# Reading a nanobody interface with FabZ

The target is bacterial 3-hydroxyacyl-[acyl-carrier-protein] dehydratase FabZ.

Target sequence: MLDVKQIQKLLPHRYPFLLVDRVLEVTADSITAIKNVTVNEEFFNGHFPNQPIMPGVLQIEALAQVAGIYALSQPAAPQDVTTLFAGVDGVKWKKPVLPGDQLKLTVKIVKMRNPLIICQGTASVNEETVCEVAEMKMMILKQP

Starting nanobody, numbered sequentially: EVQLVESGGGLVQAGGSLRLSCVASGITLGDYYMAWYRQPPGNERDWVATIFMSATFYADSVKGRFTVSRDNAKNTLYLQMNSLEPEDTATYYCWDRFNGIWGQGTLVTVSS

In silico complex, binder last:
């Protein structure tokens, strides 16, 4: 299990945009992580007043950060790099994500050839899918 | 102080086997990112194998012959090297990515 200090050695993201609390498992072609969605999340201030619902786009971002941990941990990964979206396809949101939910974030690596990463993502709460992403394309870029 | 100490190197004939050990002190290895590298005489240090949680990765030159593993109870990383070739001759190092620590190395010499 990776803690947040170790995640921060792999990803450049920081508060309030770091959306991965723990990495639970890494296999040859997958990574599983969690995010605890709390009442204290910054995005609930505006989304929505009197009805806190995690924005669906931030669920995609959380999955992308999990993919980034896998990519930037690879033995051949360049130093001082980050990942950016190049495309996202086939997104479905099945249930709202609320304060008190724990997201289980699972990313399956389809293809990875520097600088390109193609993967699939699933977010679930209590074993029920809340978000699916059929394809995420990301590019590795050198940090300035 | 944090240290990684490799052992198990030596002289072996081609086709033989060795098991390298990397014992950690001052830290707990855990389930994080550990790797083996090797430096052939007169050459740069090359990546050999990585273990990261449940995943293992290997350089093409050693795939099928070498196996990386760890024993967290003994705080020890292993490299099992089978079917050794003269081209495997090098000083072998273990590496902890998250702490940025290298071991001192252990020399493996494979004679034909």
């Amino acid at each position: 299990m990776l803690d947040v200090k170790q995640i921060q050695k792999l990803l450049p993201h920081r508060y309030p945009f770091l959306l991965v609390d723990r990495v639970l498992e890494v296999t040859a072609d997958s990574i599983t992580a969690i995010k605890n969605v709390t009442v204290n999340e910054e995005f609930f201030n505006g989304h929505f007043p009197n009805q806190p619902i995690m924005p669906g786009v931030l669920q995609i971002e959380a999955l992308a950060q999990v993919a980034g941990i896998y990519a930037l941990s690879q033995p051949a990964a360049p130093q001082d790099v980050t990942t950016l979206f190049a495309g996202v396809d086939g997104v479905k949101w099945k249930k709202p994500v609320l304060p008190g939910d724990q997201l289980k974030l699972t990313v399956k690596i389809v293809k990875m050839r520097n600088p390109l990463i193609i993967c699939q993502g699933t977010a679930s709460v209590n074993e029920e899918t809340v978000c699916e992403v059929a394809e995420m394309k990301m590019m590795i870029l050198k940090q300035p | 102080e944090v240290q990684l100490v490799e052992s198990g190197g030596g002289l072996v004939q081609a086709g033989g086997s060795l098991r390298l050990s990397c014992v950690a002190s001052g830290i707990t290895l855990g389930d994080y990112y550990m790797a083996w590298y090797r430096q052939p005489p007169g050459n740069e240090r090359d990546w050999v194998a990585t273990i990261f949680m449940s995943a293992t990765f290997y350089a093409d030159s050693v795939k099928g012959r070498f196996t990386v593993s760890r024993d967290n109870a003994k705080n020890t990383l292993y490299l099992q090297m089978n079917s050794l070739e003269p081209e495997d001759t090098a000083t072998y190092y273990c590496w902890d990515r998250f702490n940025g620590i290298w071991g001192q190395g252990t020399l493996v010499t494979v004679s034909s």

All structures and binding effects here are computed rather than measured, and may be mistaken.

## 1. F98Y

Binder Phe98, in CDR3, lies against target Leu2, Lys9 and Leu10, and its backbone hydrogen-bonds to Lys9. Would the F98Y mutant be expected to lose grip?

Prediction: Yes, its grip would loosen. No reliable bound arrangement emerges. The added hydroxyl may be hard to accommodate beside the target's leucines. The starting design remains the running best.

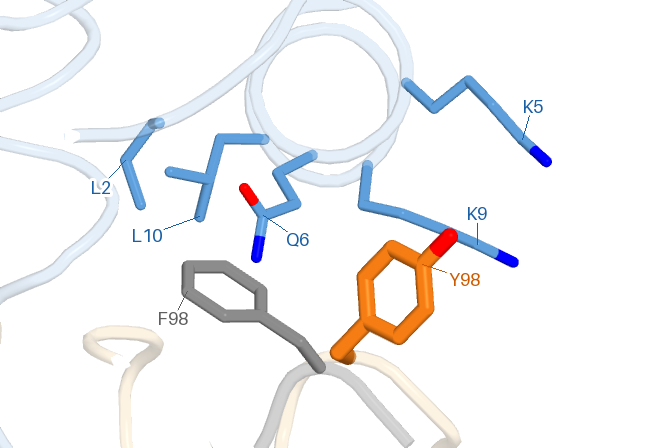
F98Y near target Leu2, Lys9 and Leu10, with the old side chain gray, the new one orange and target residues blue. Throughout, dashed lines are the polar contacts of just the one model drawn; the text counts only contacts that most of the models share.

## 2. D31N

Binder Asp31, in CDR1, touches target Met1 and hydrogen-bonds to its backbone. Is a gain, loss or no change expected from D31N?

Prediction: Gain. Asn31 makes no consistent target contact, so the contacts do not explain this, though removing a negative charge may help. D31N joins the running best.

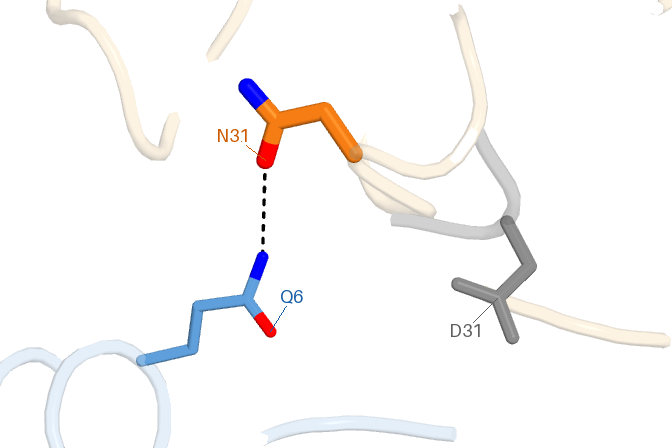
D31N near target Gln6, with the old binder overlaid on the new pose.

## 3. N31T and M53H

Binder Asn31 has no lasting contact, while Met53, in CDR2, spans target Met1, Leu2 and the strand from Val23 to Val26. Do N31T and M53H together enhance modelled binding?

Prediction: No, it is greatly diminished, and the binder's placement becomes uncertain. A rigid, polar histidine may be a poor substitute for flexible methionine, but the swaps' effects cannot be separated. Neither is kept.

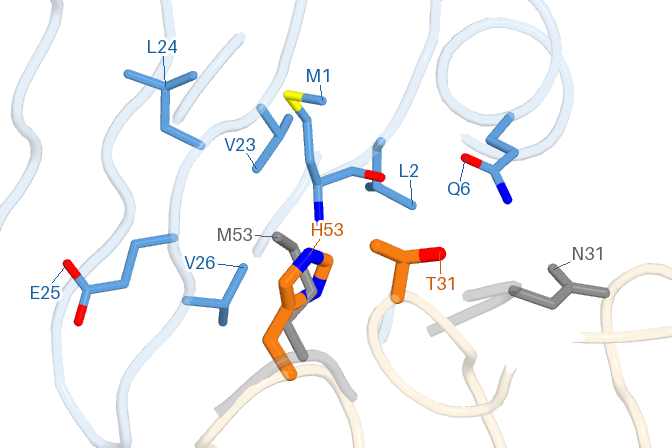
M53H and N31T with target Met1, Leu2, Gln6 and Val23 to Val26.

## 4. M53L

Binder Met53 still covers target Met1, Leu2 and Val23 to Val26. Claim: the M53L mutant is a better predicted binder than the running best. Agree or disagree?

Prediction: Disagree; it binds far worse, with no dependable pose. Leucine is also hydrophobic, but shorter and branched, so it probably covers less of the strand. Met53 stays.

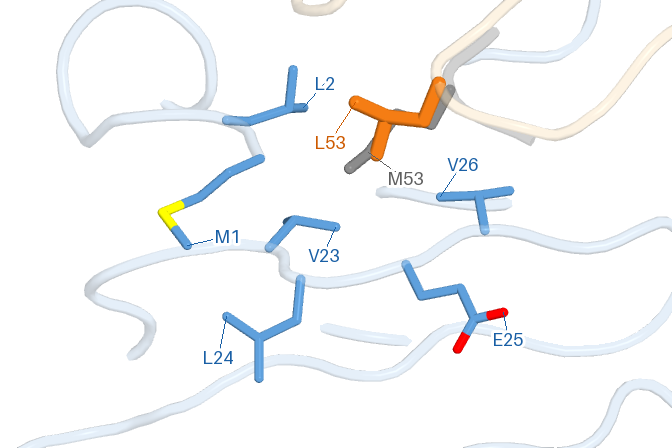
M53L beside target Met1, Leu2 and Val23 to Val26.

## 5. F52L

Binder Phe52, in CDR2, meets target Leu2, Val26 and Ser73, bridging a loop, a strand and a helix. Is this binder predicted to be improved by F52L?

Prediction: It appears not; binding worsens sharply, and no convincing complex forms. The smaller leucine may leave part of this junction unfilled. Phe52 stays.

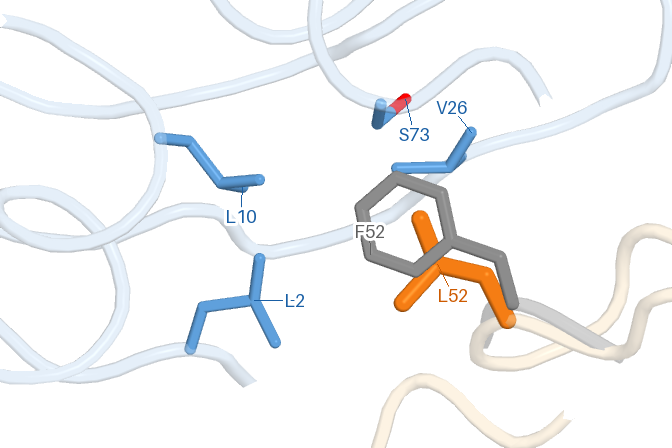
F52L among target Leu2, Leu10, Val26 and Ser73.

## 6. T50V and F57K

In binder CDR2, Thr50 touches target Pro75, and Phe57 rests on Gln74 and Pro75. What binding outcome is expected from T50V with F57K, relative to the running best?

Prediction: Likely severely impaired, with the pose unresolved. Aromatic rings stack well against proline, and lysine offers no such face. The loss of Thr50's hydroxyl could also matter. Both swaps are dropped.

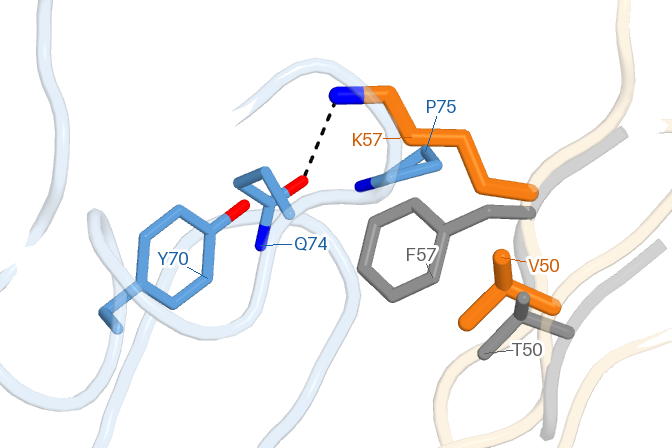
F57K and T50V near target Tyr70, Gln74 and Pro75.

## 7. A55T and F57R

Binder Ala55, in CDR2, forms a backbone-to-backbone hydrogen bond with target Val26 and touches Val26 and Thr27. Binder Phe57 covers target Gln74 and Pro75. Would a mutant with A55T and F57R be expected to lose grip?

Prediction: Yes, its grip would loosen greatly, leaving no trustworthy pose. Branched threonine might crowd the backbone pairing, or charged arginine might suit the proline surface poorly. Neither is tested alone, and neither is kept.

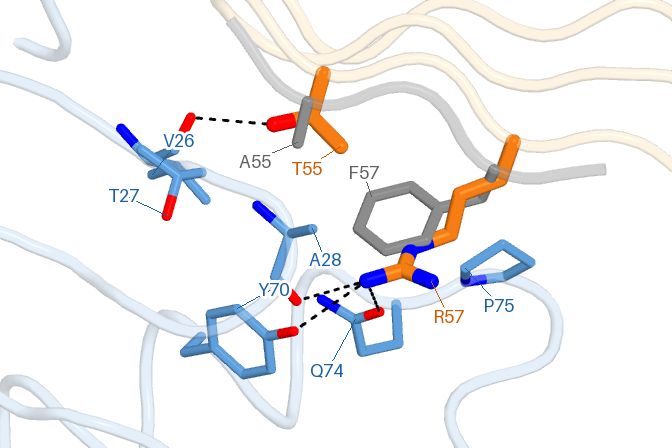
F57R and A55T with target Val26, Thr27, Tyr70, Gln74 and Pro75.

## 8. F57W

Binder Phe57 lies over the target loop at Gln74 and Pro75. Is a gain, loss or no change expected from F57W?

Prediction: Gain. Trp57 keeps those contacts and also reaches target Tyr70 on the neighboring helix. Its broader aromatic face probably buries more surface. The running best now carries D31N and F57W.

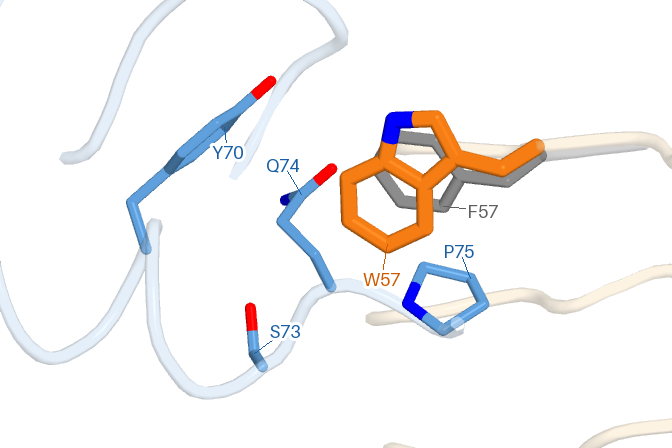
F57W beside target Tyr70, Ser73, Gln74 and Pro75.

## 9. M53L with Trp57 present

In this running best, binder Met53 touches target Leu24, Glu25 and Val26. Does M53L enhance modelled binding here?

Prediction: No, it is diminished, though less than before. Leu53 holds Glu25 and Val26 but loses Leu24, consistent with a shorter reach along the strand. Met53 is retained.

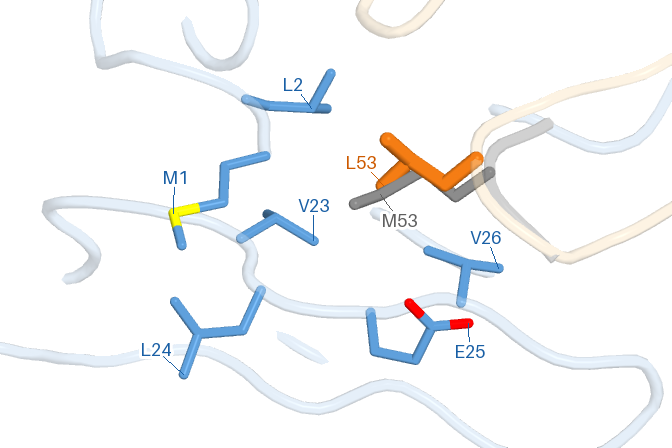
M53L alongside target Leu24, Glu25 and Val26.

## 10. F52L with Trp57 present

Binder Phe52 still joins target Leu2, Val26 and Ser73. Claim: F52L now gives a better predicted binder than the running best. Agree or disagree?

Prediction: Disagree; it binds worse. Leu52 keeps Leu2 and Val26 but misses Ser73. Binder Arg97 also loses its contact with target Leu10 and its hydrogen bond to the Ser73 backbone. The ring may help seat neighboring residues in this design, and it is retained.

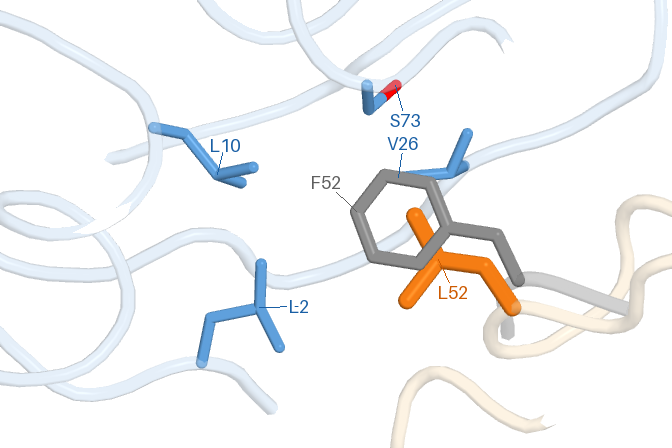
F52L with target Leu2, Leu10, Val26 and Ser73.

## 11. A55F

Binder Ala55 sits against target Val26 and Thr27, its backbone paired with that of Val26. Is this binder predicted to be improved by A55F?

Prediction: It appears not; binding worsens drastically, and the mutant finds no settled position. Backbone pairing requires a close approach, which a bulky ring probably obstructs. Ala55 stays.

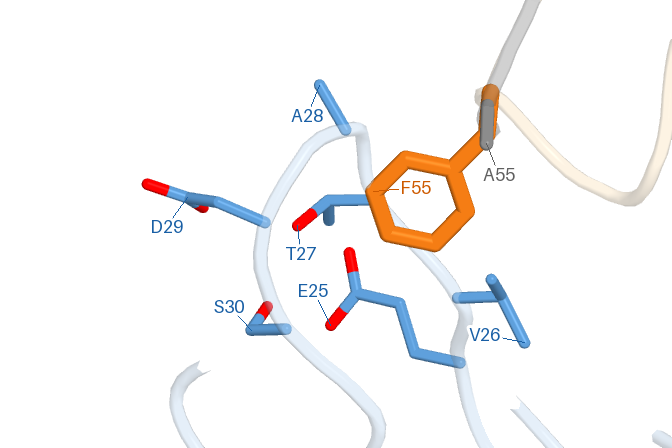
A55F near target Glu25 to Ser30, with the mutant overlaid on the earlier design's pose.

## 12. L29V and F52L

Binder Leu29, in CDR1, makes no regular target contact, while Phe52 meets target Leu2, Val26 and Ser73. What binding outcome is expected from L29V with F52L, relative to the running best?

Prediction: Likely impaired. Val29 does not engage the target either, and Leu52 again misses Ser73. Binder Asn31 gains a hydrogen bond to the target's Met1 backbone, but binder Arg97 loses its bond to Ser73. This resembles F52L alone, suggesting that L29V offers no rescue. Both are discarded.

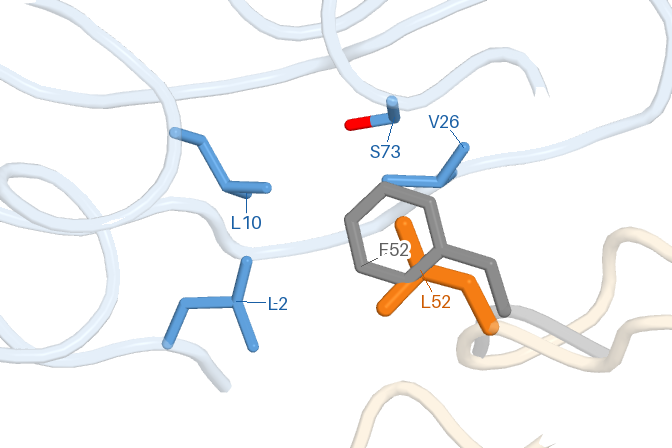
F52L amid target Leu2, Leu10, Val26 and Ser73.

## 13. R97K

Binder Arg97, in CDR3, touches target Leu10 and hydrogen-bonds to the backbones of Leu72 and Ser73. Would the R97K mutant be expected to lose grip?

Prediction: No, its grip stays about the same. Lys97 keeps the Leu10 contact without the hydrogen bonds. A long, positively charged side chain may be enough, with those bonds adding little. The running best keeps Arg97.

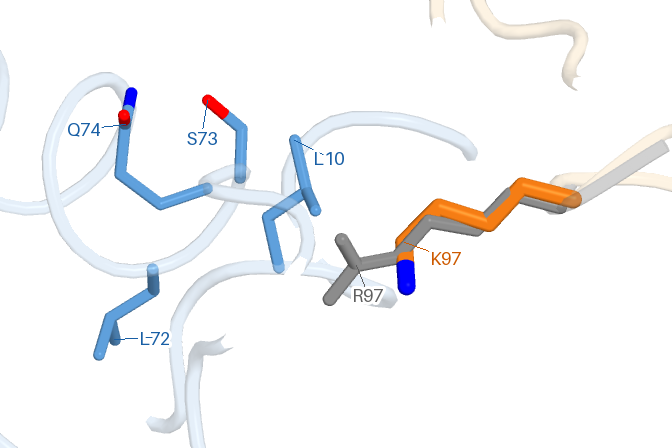
R97K near target Leu10, Leu72, Ser73 and Gln74.

## 14. G30Q and W57Y

Binder Gly30, in CDR1, only grazes target Gln6, while Trp57 covers target Tyr70, Gln74 and Pro75. Is a gain, loss or no change expected from G30Q with W57Y?

Prediction: Loss. Gln30 finds no steady partner. Tyr57 stays on Gln74 and Pro75 and hydrogen-bonds to Gln74, but misses Tyr70, and binder Arg97 slips off target Leu10. The smaller ring may be responsible, or replacing glycine may strain CDR1. Neither swap is adopted.

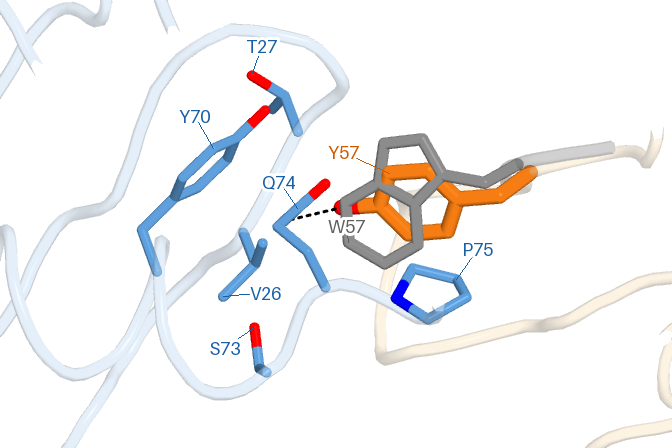
W57Y beside target Tyr70, Ser73, Gln74 and Pro75.

## 15. T28D and Y32S

In binder CDR1, Thr28 has no persistent target contact. Tyr32 touches target Met1 and Leu2 and hydrogen-bonds to the Met1 backbone. Do T28D and Y32S together enhance modelled binding?

Prediction: Yes, it is enhanced, although neither Asp28 nor Ser32 holds a steady contact. Instead, binder Asn31 now touches target Met1, hydrogen-bonds to its backbone, and uses its own backbone to bond with Gln6. Binder Trp57 loses target Tyr70, and binder Arg97 loses its bond to Ser73.

Removing the bulky tyrosine may let CDR1 settle differently, but neither swap can be credited alone. Both join D31N and F57W in the running best.

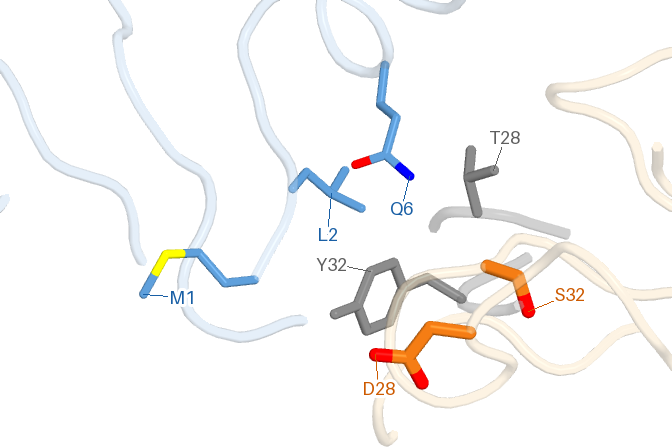
Y32S and T28D near target Met1, Leu2 and Gln6.

## 16. F52L and M53L

Binder Phe52 now touches target Leu2, Leu10, Val26 and Ser73, and Met53 lies along target Leu24, Glu25 and Val26. Claim: combining F52L and M53L gives a better predicted binder than the running best. Agree or disagree?

Prediction: Disagree; it is about equal. Leu52 retains only Leu2, and Leu53 loses Leu24. Binder Ser54 gains a backbone hydrogen bond to target Glu25 but leaves Thr27, and binder Asn31 no longer rests against target Met1.

The contacts do not readily explain the tie, given that each swap hurt earlier designs. The cost of leucine here may depend on the surrounding residues. The running best is unchanged.

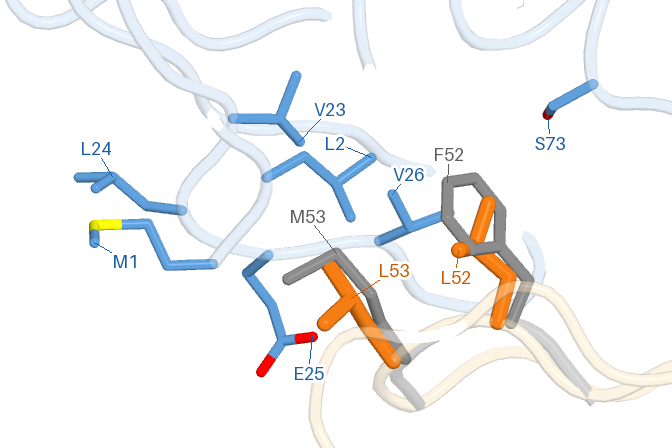
M53L and F52L with target Met1, Leu2, Val23 to Val26 and Ser73.

## What the predictions favor against FabZ

The overall best is mutant 15, carrying T28D, D31N, Y32S and F57W. It is predicted to bind far better than the starting design, with a confidently modelled interface.

Final sequence: EVQLVESGGGLVQAGGSLRLSCVASGIDLGNSYMAWYRQPPGNERDWVATIFMSATWYADSVKGRFTVSRDNAKNTLYLQMNSLEPEDTATYYCWDRFNGIWGQGTLVTVSS

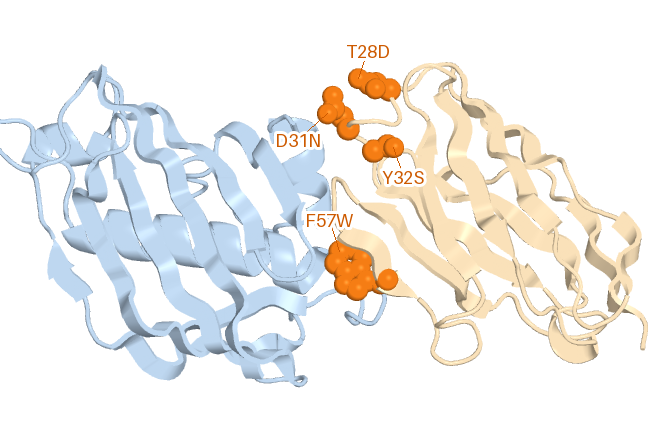
The whole final complex, with the target pale blue, the binder pale orange and side chains that differ from the start as orange spheres.

CDR2 carries much of the modelled interface. Binder Ser54 and Ala55 pair with the backbone of target Val26, and the predictions favor keeping position 55 small. They also favor Phe52 at the junction of target Leu2, Leu10, Val26 and Ser73, and flexible Met53 along target Leu24 to Val26. Leucine at these binder positions is at best neutral.

The target's Gln74 and Pro75 loop favors a broad aromatic at binder position 57, with tryptophan the best tried. Binder Trp47 and Thr50 also meet Pro75, and Tyr33 engages target Ser73. In CDR3, the predictions favor phenylalanine at 98 against target Leu2, Gln6, Lys9 and Leu10, and accept arginine or lysine at 97. In CDR1, they favor neutral, polar Asn31 by target Met1 and Gln6, together with the pairing of Asp28 and a small Ser32.

The predictions argue against bulk at binder position 55 and an added hydroxyl at 98. Histidine at 53 and a positive charge at 57 also look risky, though each is seen only alongside another swap.